User: The target is Rpo11, a subunit of archaeal DNA-directed RNA polymerase.

Target sequence: MDIHIIEEKKNKIVFELKGEGHTLSNAVRKELSNDEHVKGAAYTIEHPLIEVPRFIVETDGAEPRKVLAAAAKRVAKDAEKIKSEAKELK

Starting minibinder: MRTWYFFNPLGDLEVDLDGDEARFEARDPRLPRRSMRESLRAFLREAGDHLSPRERRIVRLLARALQ

Computed backbone of the complex, before any changes:
């Protein structure tokens, strides 16, 4: 997952997910929407040329970079959680 | 031509700037369409610096038209 930071302010971060489509964008969106410190977020995928998904995230005072890192970790952790659940059979 | 997806804990808002349309899906089904205008206003607040003047005008018109 290649995250390219475009802009960072006290309560806002703008970043791009390089080379990713809707599946990963939806996973990141889902984790951000579950974060209590995310007041709102937006993303767009422009289809004309070589546009990549661009995200805009606003926080409630939490550091935007930390919120982004937590979301990315949760996306990866969800994949590992499925793997772990398969091992924890009853 | 761009479609924007805005989201928060209340729901998901899709803004189709090419078609001058917006769709809101509430995460809580008891949250009615009345929150869609608020979602478009929040979208302008959060993403407005990344919209062209034409795109901002479209979003404002959509928010005004929502009931």
């Amino acid at each position: 997952m290649d995250i390219h930071i475009i802009e960072e302010k006290k309560n806002k971060i703008v970043f791009e997910l390089k080379g990713e489509g809707h599946t990963l964008s939806n996973a990141v969106r889902k984790e951000l929407s579950n974060d209590e410190h995310v007041k709102g977020a937006a993303y767009t995928i422009e289809h004309p040329l070589i546009e990549v998904p661009r995200f805009i995230v606003e926080t409630d005072g939490a550091e935007p970079r930390k919120v982004l890192a937590a979301a990315a970790k949760r996306v990866a952790k969800d994949a590992e959680k499925i793997k772990s659940e398969a091992k924890e059979l009853k | 031509m761009r479609t924007w997806y805005f989201f928060n804990p209340l729901g998901d808002l899709e803004v189709d700037l090419d078609g001058d349309e917006a769709r809101f899906e509430a995460r809580d089904p008891r949250l009615p369409r009345r929150s869609m205008r608020e979602s478009l206003r929040a979208f302008l607040r959060e993403a407005g610096d990344h919209l062209s003047p034409r795109e901002r005008r479209i979003v404002r018109l959509l928010a005004r038209a929502l009931q």

Where do they meet?

Expert: The site spans target strand residues G40 to T44, nearby I56 and E58, and a helix bearing R29. The binder's first strand pairs with that strand, while its first helix lies against the sheet. All structures and binding outcomes here are computed, not measured. Each trial is compared with the parent sequence, the best design so far.

User: Does M1→S strengthen binding?

Expert: No, predicted binding gets much weaker. Binder loop residue M1 only grazes target E46, H47 and P48, yet the serine variant has no reliable placement. Such light contacts don't explain the loss.

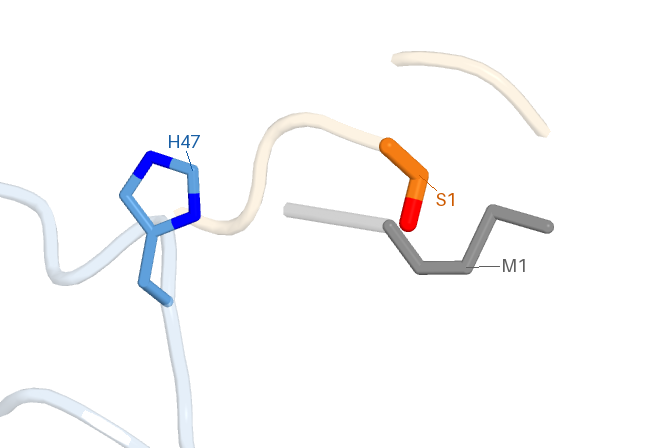
M1→S near target H47, with the old side chain gray, the new one orange and the target blue. Only one of the repeated predictions is pictured each time, with dashes for its possible hydrogen bonds; the description keeps to bonds found in a majority of the models.

User: Does F43→P cost us anything?

Expert: Yes, predicted binding falls. Binder F43 reaches from the first helix to target A42. Proline leaves the docking uncertain, perhaps because it removes the ring and strains the helix.

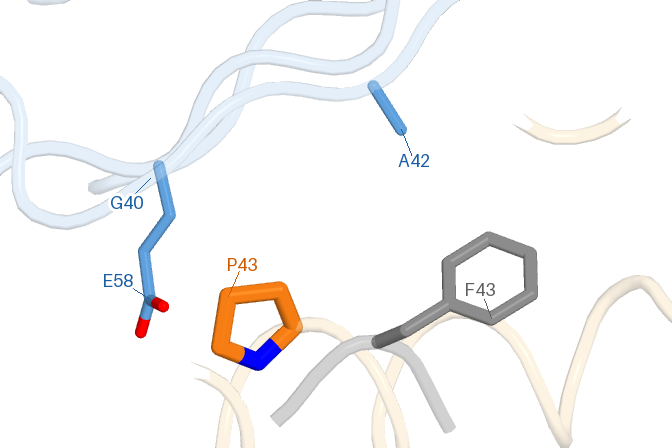
F43→P laid onto the parent's pose, beside target G40, A42 and E58.

User: Assume Y5→I + F6→W were introduced. Is binding predicted to drop?

Expert: Yes, it's predicted to drop sharply. Binder Y5 pairs its backbone with target Y43, and its strand neighbor F6 covers target A41 and A42. No dependable complex emerges, and neither substitution can be blamed alone.

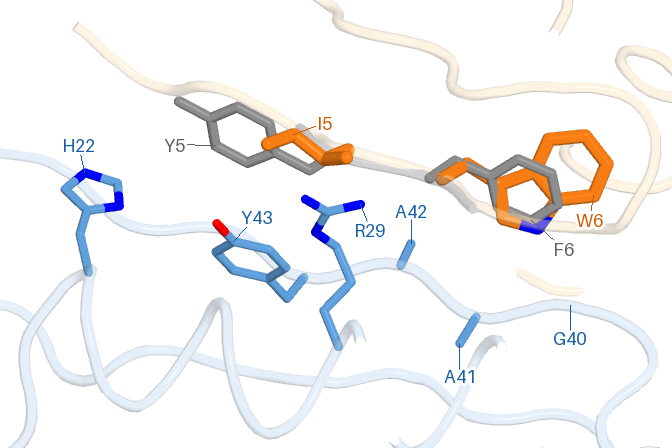
Y5→I + F6→W with target R29, A41, A42 and Y43.

User: Does W4→R improve binding?

Expert: No, modelled binding is far weaker. Binder strand residue W4 rests against target A42, Y43, T44 and I56. Arginine yields no convincing fit, plausibly because charge suits this largely nonpolar patch poorly.

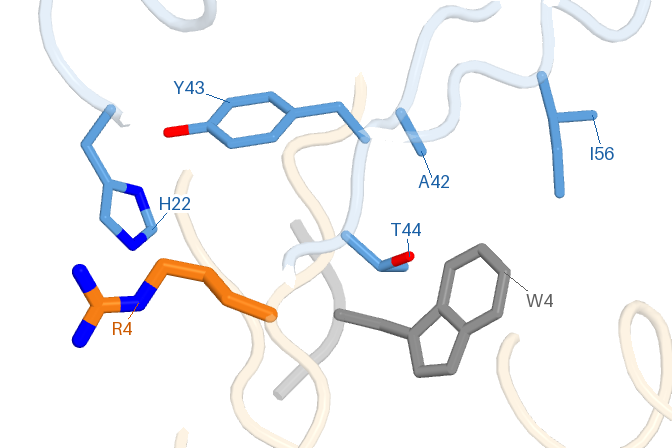
W4→R with target A42, Y43, T44 and I56.

User: Is there a cost to F6→H + F7→I?

Expert: Yes, a large predicted one, with no settled binding mode. Binder F6 covers the target's alanines, while F7 reaches target R29, L32, S33 and A41. Added polarity or altered shape could be responsible.

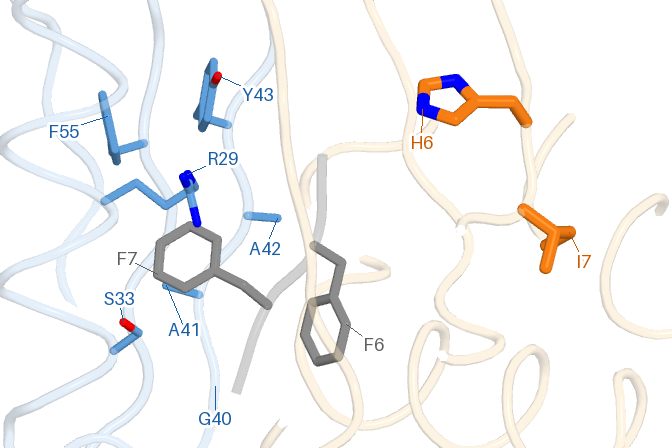
F6→H + F7→I laid onto the parent's pose, near target R29, S33, A41 and A42.

User: Would binding drop with P9→I?

Expert: Yes, it's predicted to fall steeply. Binder P9 only brushes target S33, V38 and K39, so the variant's uncertain docking may reflect proline's role in shaping its loop.

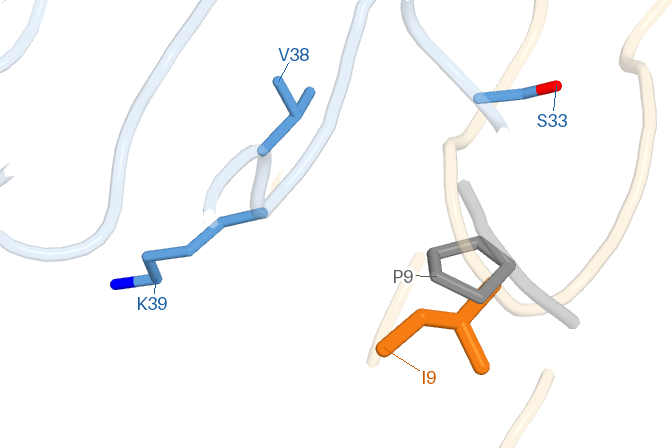
P9→I beside target S33, V38 and K39.

User: Does Y5→V strengthen binding?

Expert: No, predicted binding weakens greatly. Valine favors strands and could keep the backbone hydrogen bond to target Y43, but no clear placement results, suggesting the binder's ring matters too.

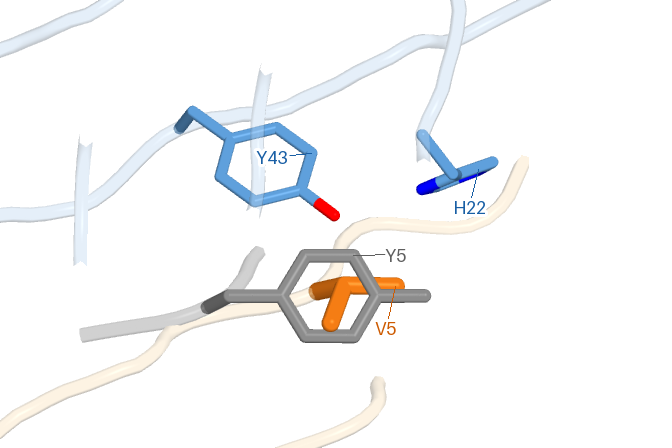
Y5→V with target H22 and Y43.

User: Does W4→Y + Y5→F cost anything?

Expert: Yes, much of the predicted binding is lost. Both binder positions stay aromatic, yet the fit along target A42 to T44 becomes unreliable. The smaller ring at 4 or the missing hydroxyl at 5 might explain it.

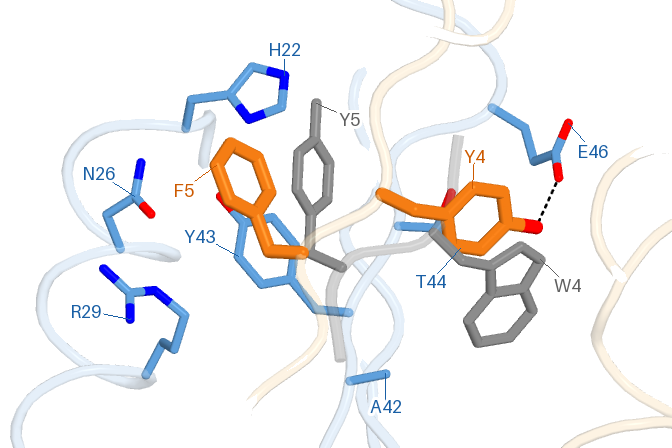
W4→Y + Y5→F with target H22, A42, Y43 and T44.

User: Suppose we introduce R2→K + R27→E. Does binding fall?

Expert: Yes, it's predicted to fall heavily. In the binder's loops, R2 forms a salt bridge with target E46, and R27 skims target S33. Lysine shortens the reach and glutamate reverses a charge; either could underlie the poorly defined complex.

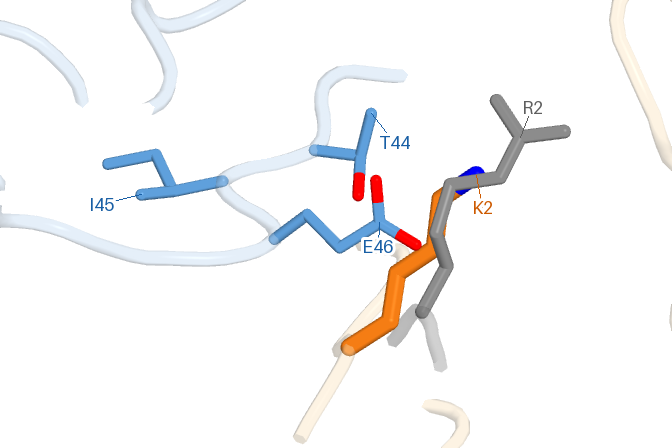
R2→K with target T44, I45 and E46.

User: Does T3→N help binding?

Expert: No, computed binding gets weaker. Binder T3 makes a backbone hydrogen bond with target T44. Asparagine favors strands less than threonine does, which may be why the variant lacks a firm placement.

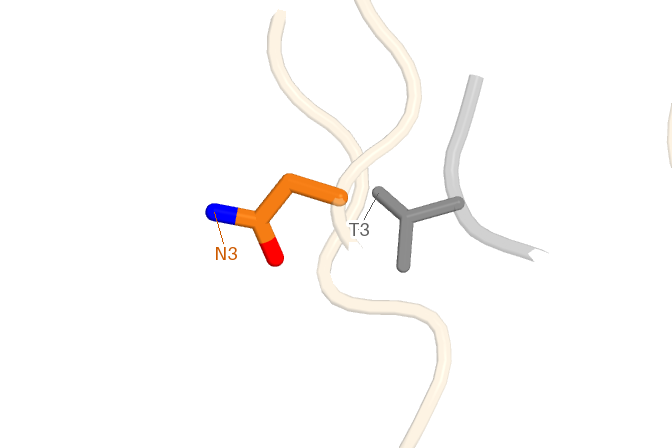
T3→N, with no target residue close enough to draw.

User: Do we lose anything with F7→W + F43→W?

Expert: Yes, predicted binding suffers badly. Binder F7 sits against the target helix and F43 against target A42. No trustworthy arrangement remains, possibly because a larger ring crowds one or both spots.

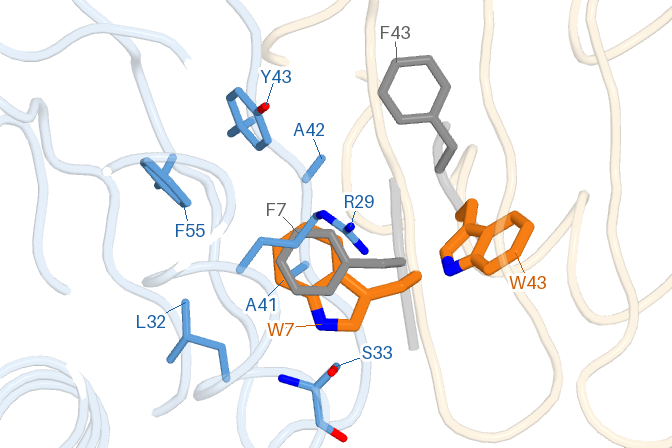
F7→W + F43→W with target R29, L32, S33 and A42.

User: Assume F6→G + F7→L. Is a drop expected?

Expert: Yes, a large drop is expected, and the docking is unresolved. Glycine removes the binder's cover over target A41 and A42 and may loosen the strand, though leucine's effect near target R29 can't be separated out.

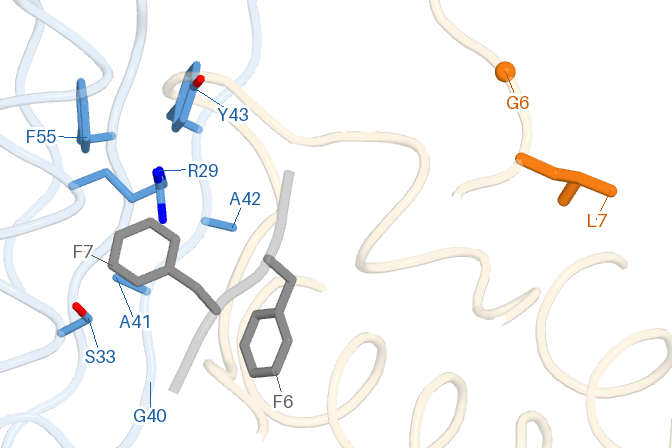
F6→G + F7→L laid onto the parent's pose, near target R29, S33, A41 and A42.

User: Does E46→L strengthen binding?

Expert: Yes, it greatly strengthens predicted binding. In the binder's first helix, E46 puts a negative charge beside target E58. Leucine keeps the backbone hydrogen bond to target K12 and the contact with E58, and adds packing against target K12, A41 and I56. Relieved repulsion and better nonpolar contact probably both help. This becomes the parent sequence.

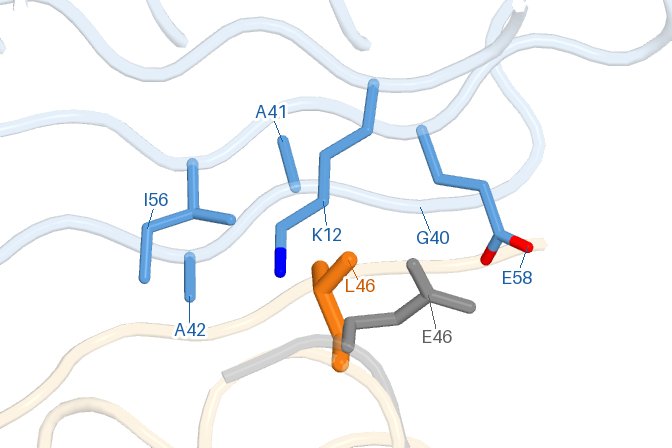
Binder E46→L with target K12, A41, I56 and E58.

User: Does W4→F cost us anything?

Expert: Yes, the predicted loss is large. Phenylalanine keeps contact with target T44 but loses A42, Y43 and I56. Binder F43 also leaves target A42, and binder R27 approaches the like-charged target R29. Tryptophan's breadth seems necessary to span this patch.

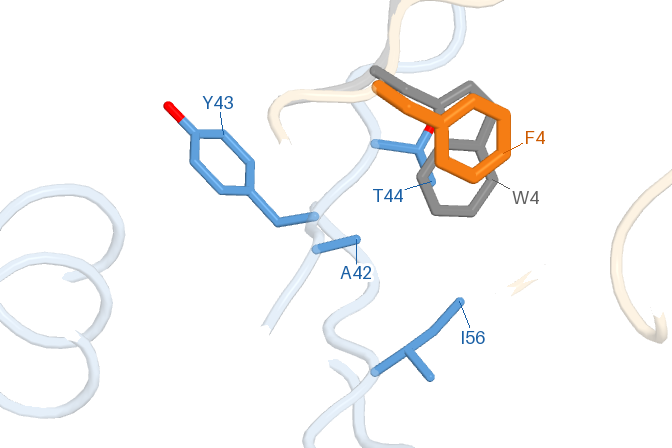
W4→F with target A42, Y43, T44 and I56.

User: Assume M1→S were introduced into this parent sequence. Does binding drop?

Expert: No, it's predicted to rise, and the substitution is carried forward. Methionine lightly touches target E46, and serine target I45 and E46, which hardly explains the gain. The same substitution hurts the starting design, so its effect depends on the background.

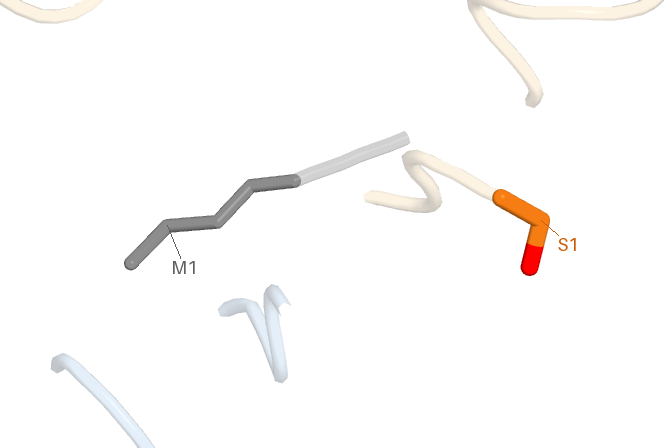
M1→S, with the old binder laid onto the new pose and no target residue close enough to draw.

User: Does F7→S + H50→L tighten binding?

Expert: Yes, modelled binding improves, giving a new parent sequence. Serine gives up the ring's packing but keeps the backbone pairing with target A41 and hydrogen-bonds to target R29, which binder Y5 now also contacts. In the binder's helix, L50 retains target I56 but loses V14, while L46 loses target K12 and A41. A polar partner for arginine and a nonpolar one for isoleucine are both plausible gains, but neither is isolated.

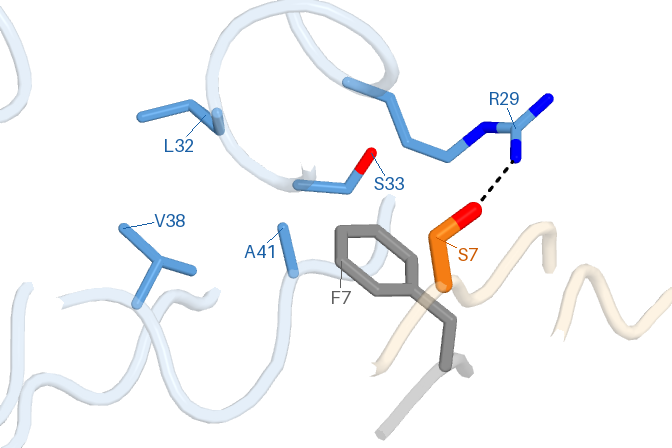
F7→S with target R29, L32, S33, V38 and A41.

User: Is there a penalty for R2→M + N8→M?

Expert: Yes, predicted binding declines. Binder M2 still touches target E46 but cannot form the salt bridge, while strand position 8 stays at the fringe of target K39 and G40. The lost charge pair is the likelier cause.

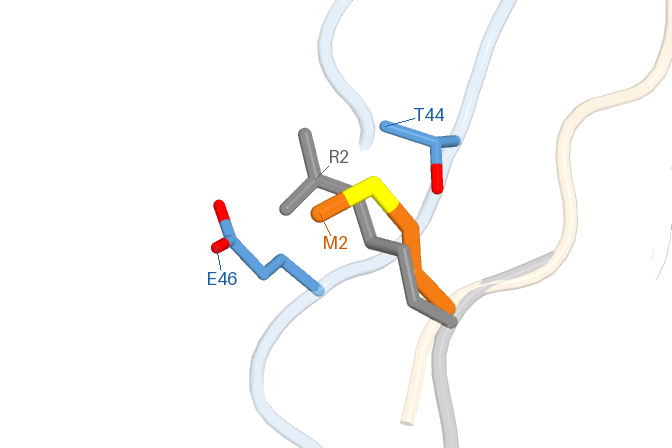
R2→M with target T44 and E46.

User: With Y5→W + L50→D, is binding predicted to drop?

Expert: No, it's predicted to stay about level, and the parent sequence stands. Binder W5 keeps tyrosine's contacts with target H22, R29 and Y43, including the backbone pairing, and D50 still meets target I56. Both may be tolerated, or their effects may cancel.

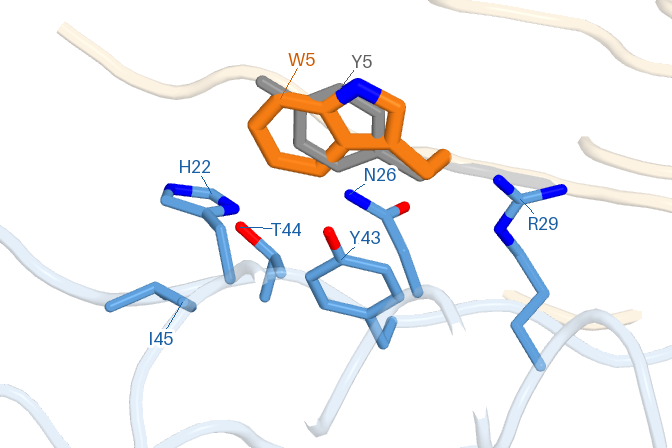
Y5→W with target H22, R29 and Y43.

User: Which design is best overall?

Expert: The one carrying M1→S + F7→S + E46→L + H50→L. Its predicted binding is far better than the start's, with a confidently modelled interface.

Its sequence: SRTWYFSNPLGDLEVDLDGDEARFEARDPRLPRRSMRESLRAFLRLAGDLLSPRERRIVRLLARALQ

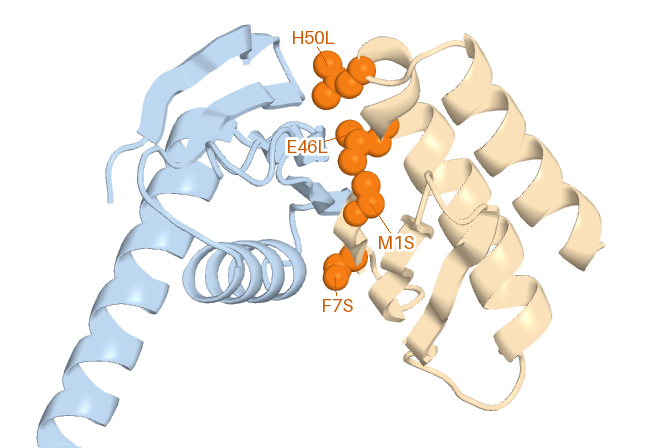
The whole final complex, with the target pale blue, the binder pale orange and side chains that differ from the start as orange spheres.

User: What does this target want from a binder?

Expert: The predictions favor a binder strand hydrogen-bonded to target A41, Y43 and T44. It carries tryptophan at 4, a large aromatic at 5 and phenylalanine at 6, although position 6 is never varied alone. Around it, binder R2 pairs with target E46, while binder S7 and D12 offer target R29 a hydrogen bond and a salt bridge. From the binder's helix, F43 covers target A42, and L46 and L50 meet target I56, with the case for a nonpolar side chain clearest at 46.

They disfavor a negative charge beside target E58, smaller side chains at binder positions 4 and 5, proline at 43, and, at least in the starting design, replacing T3 or P9.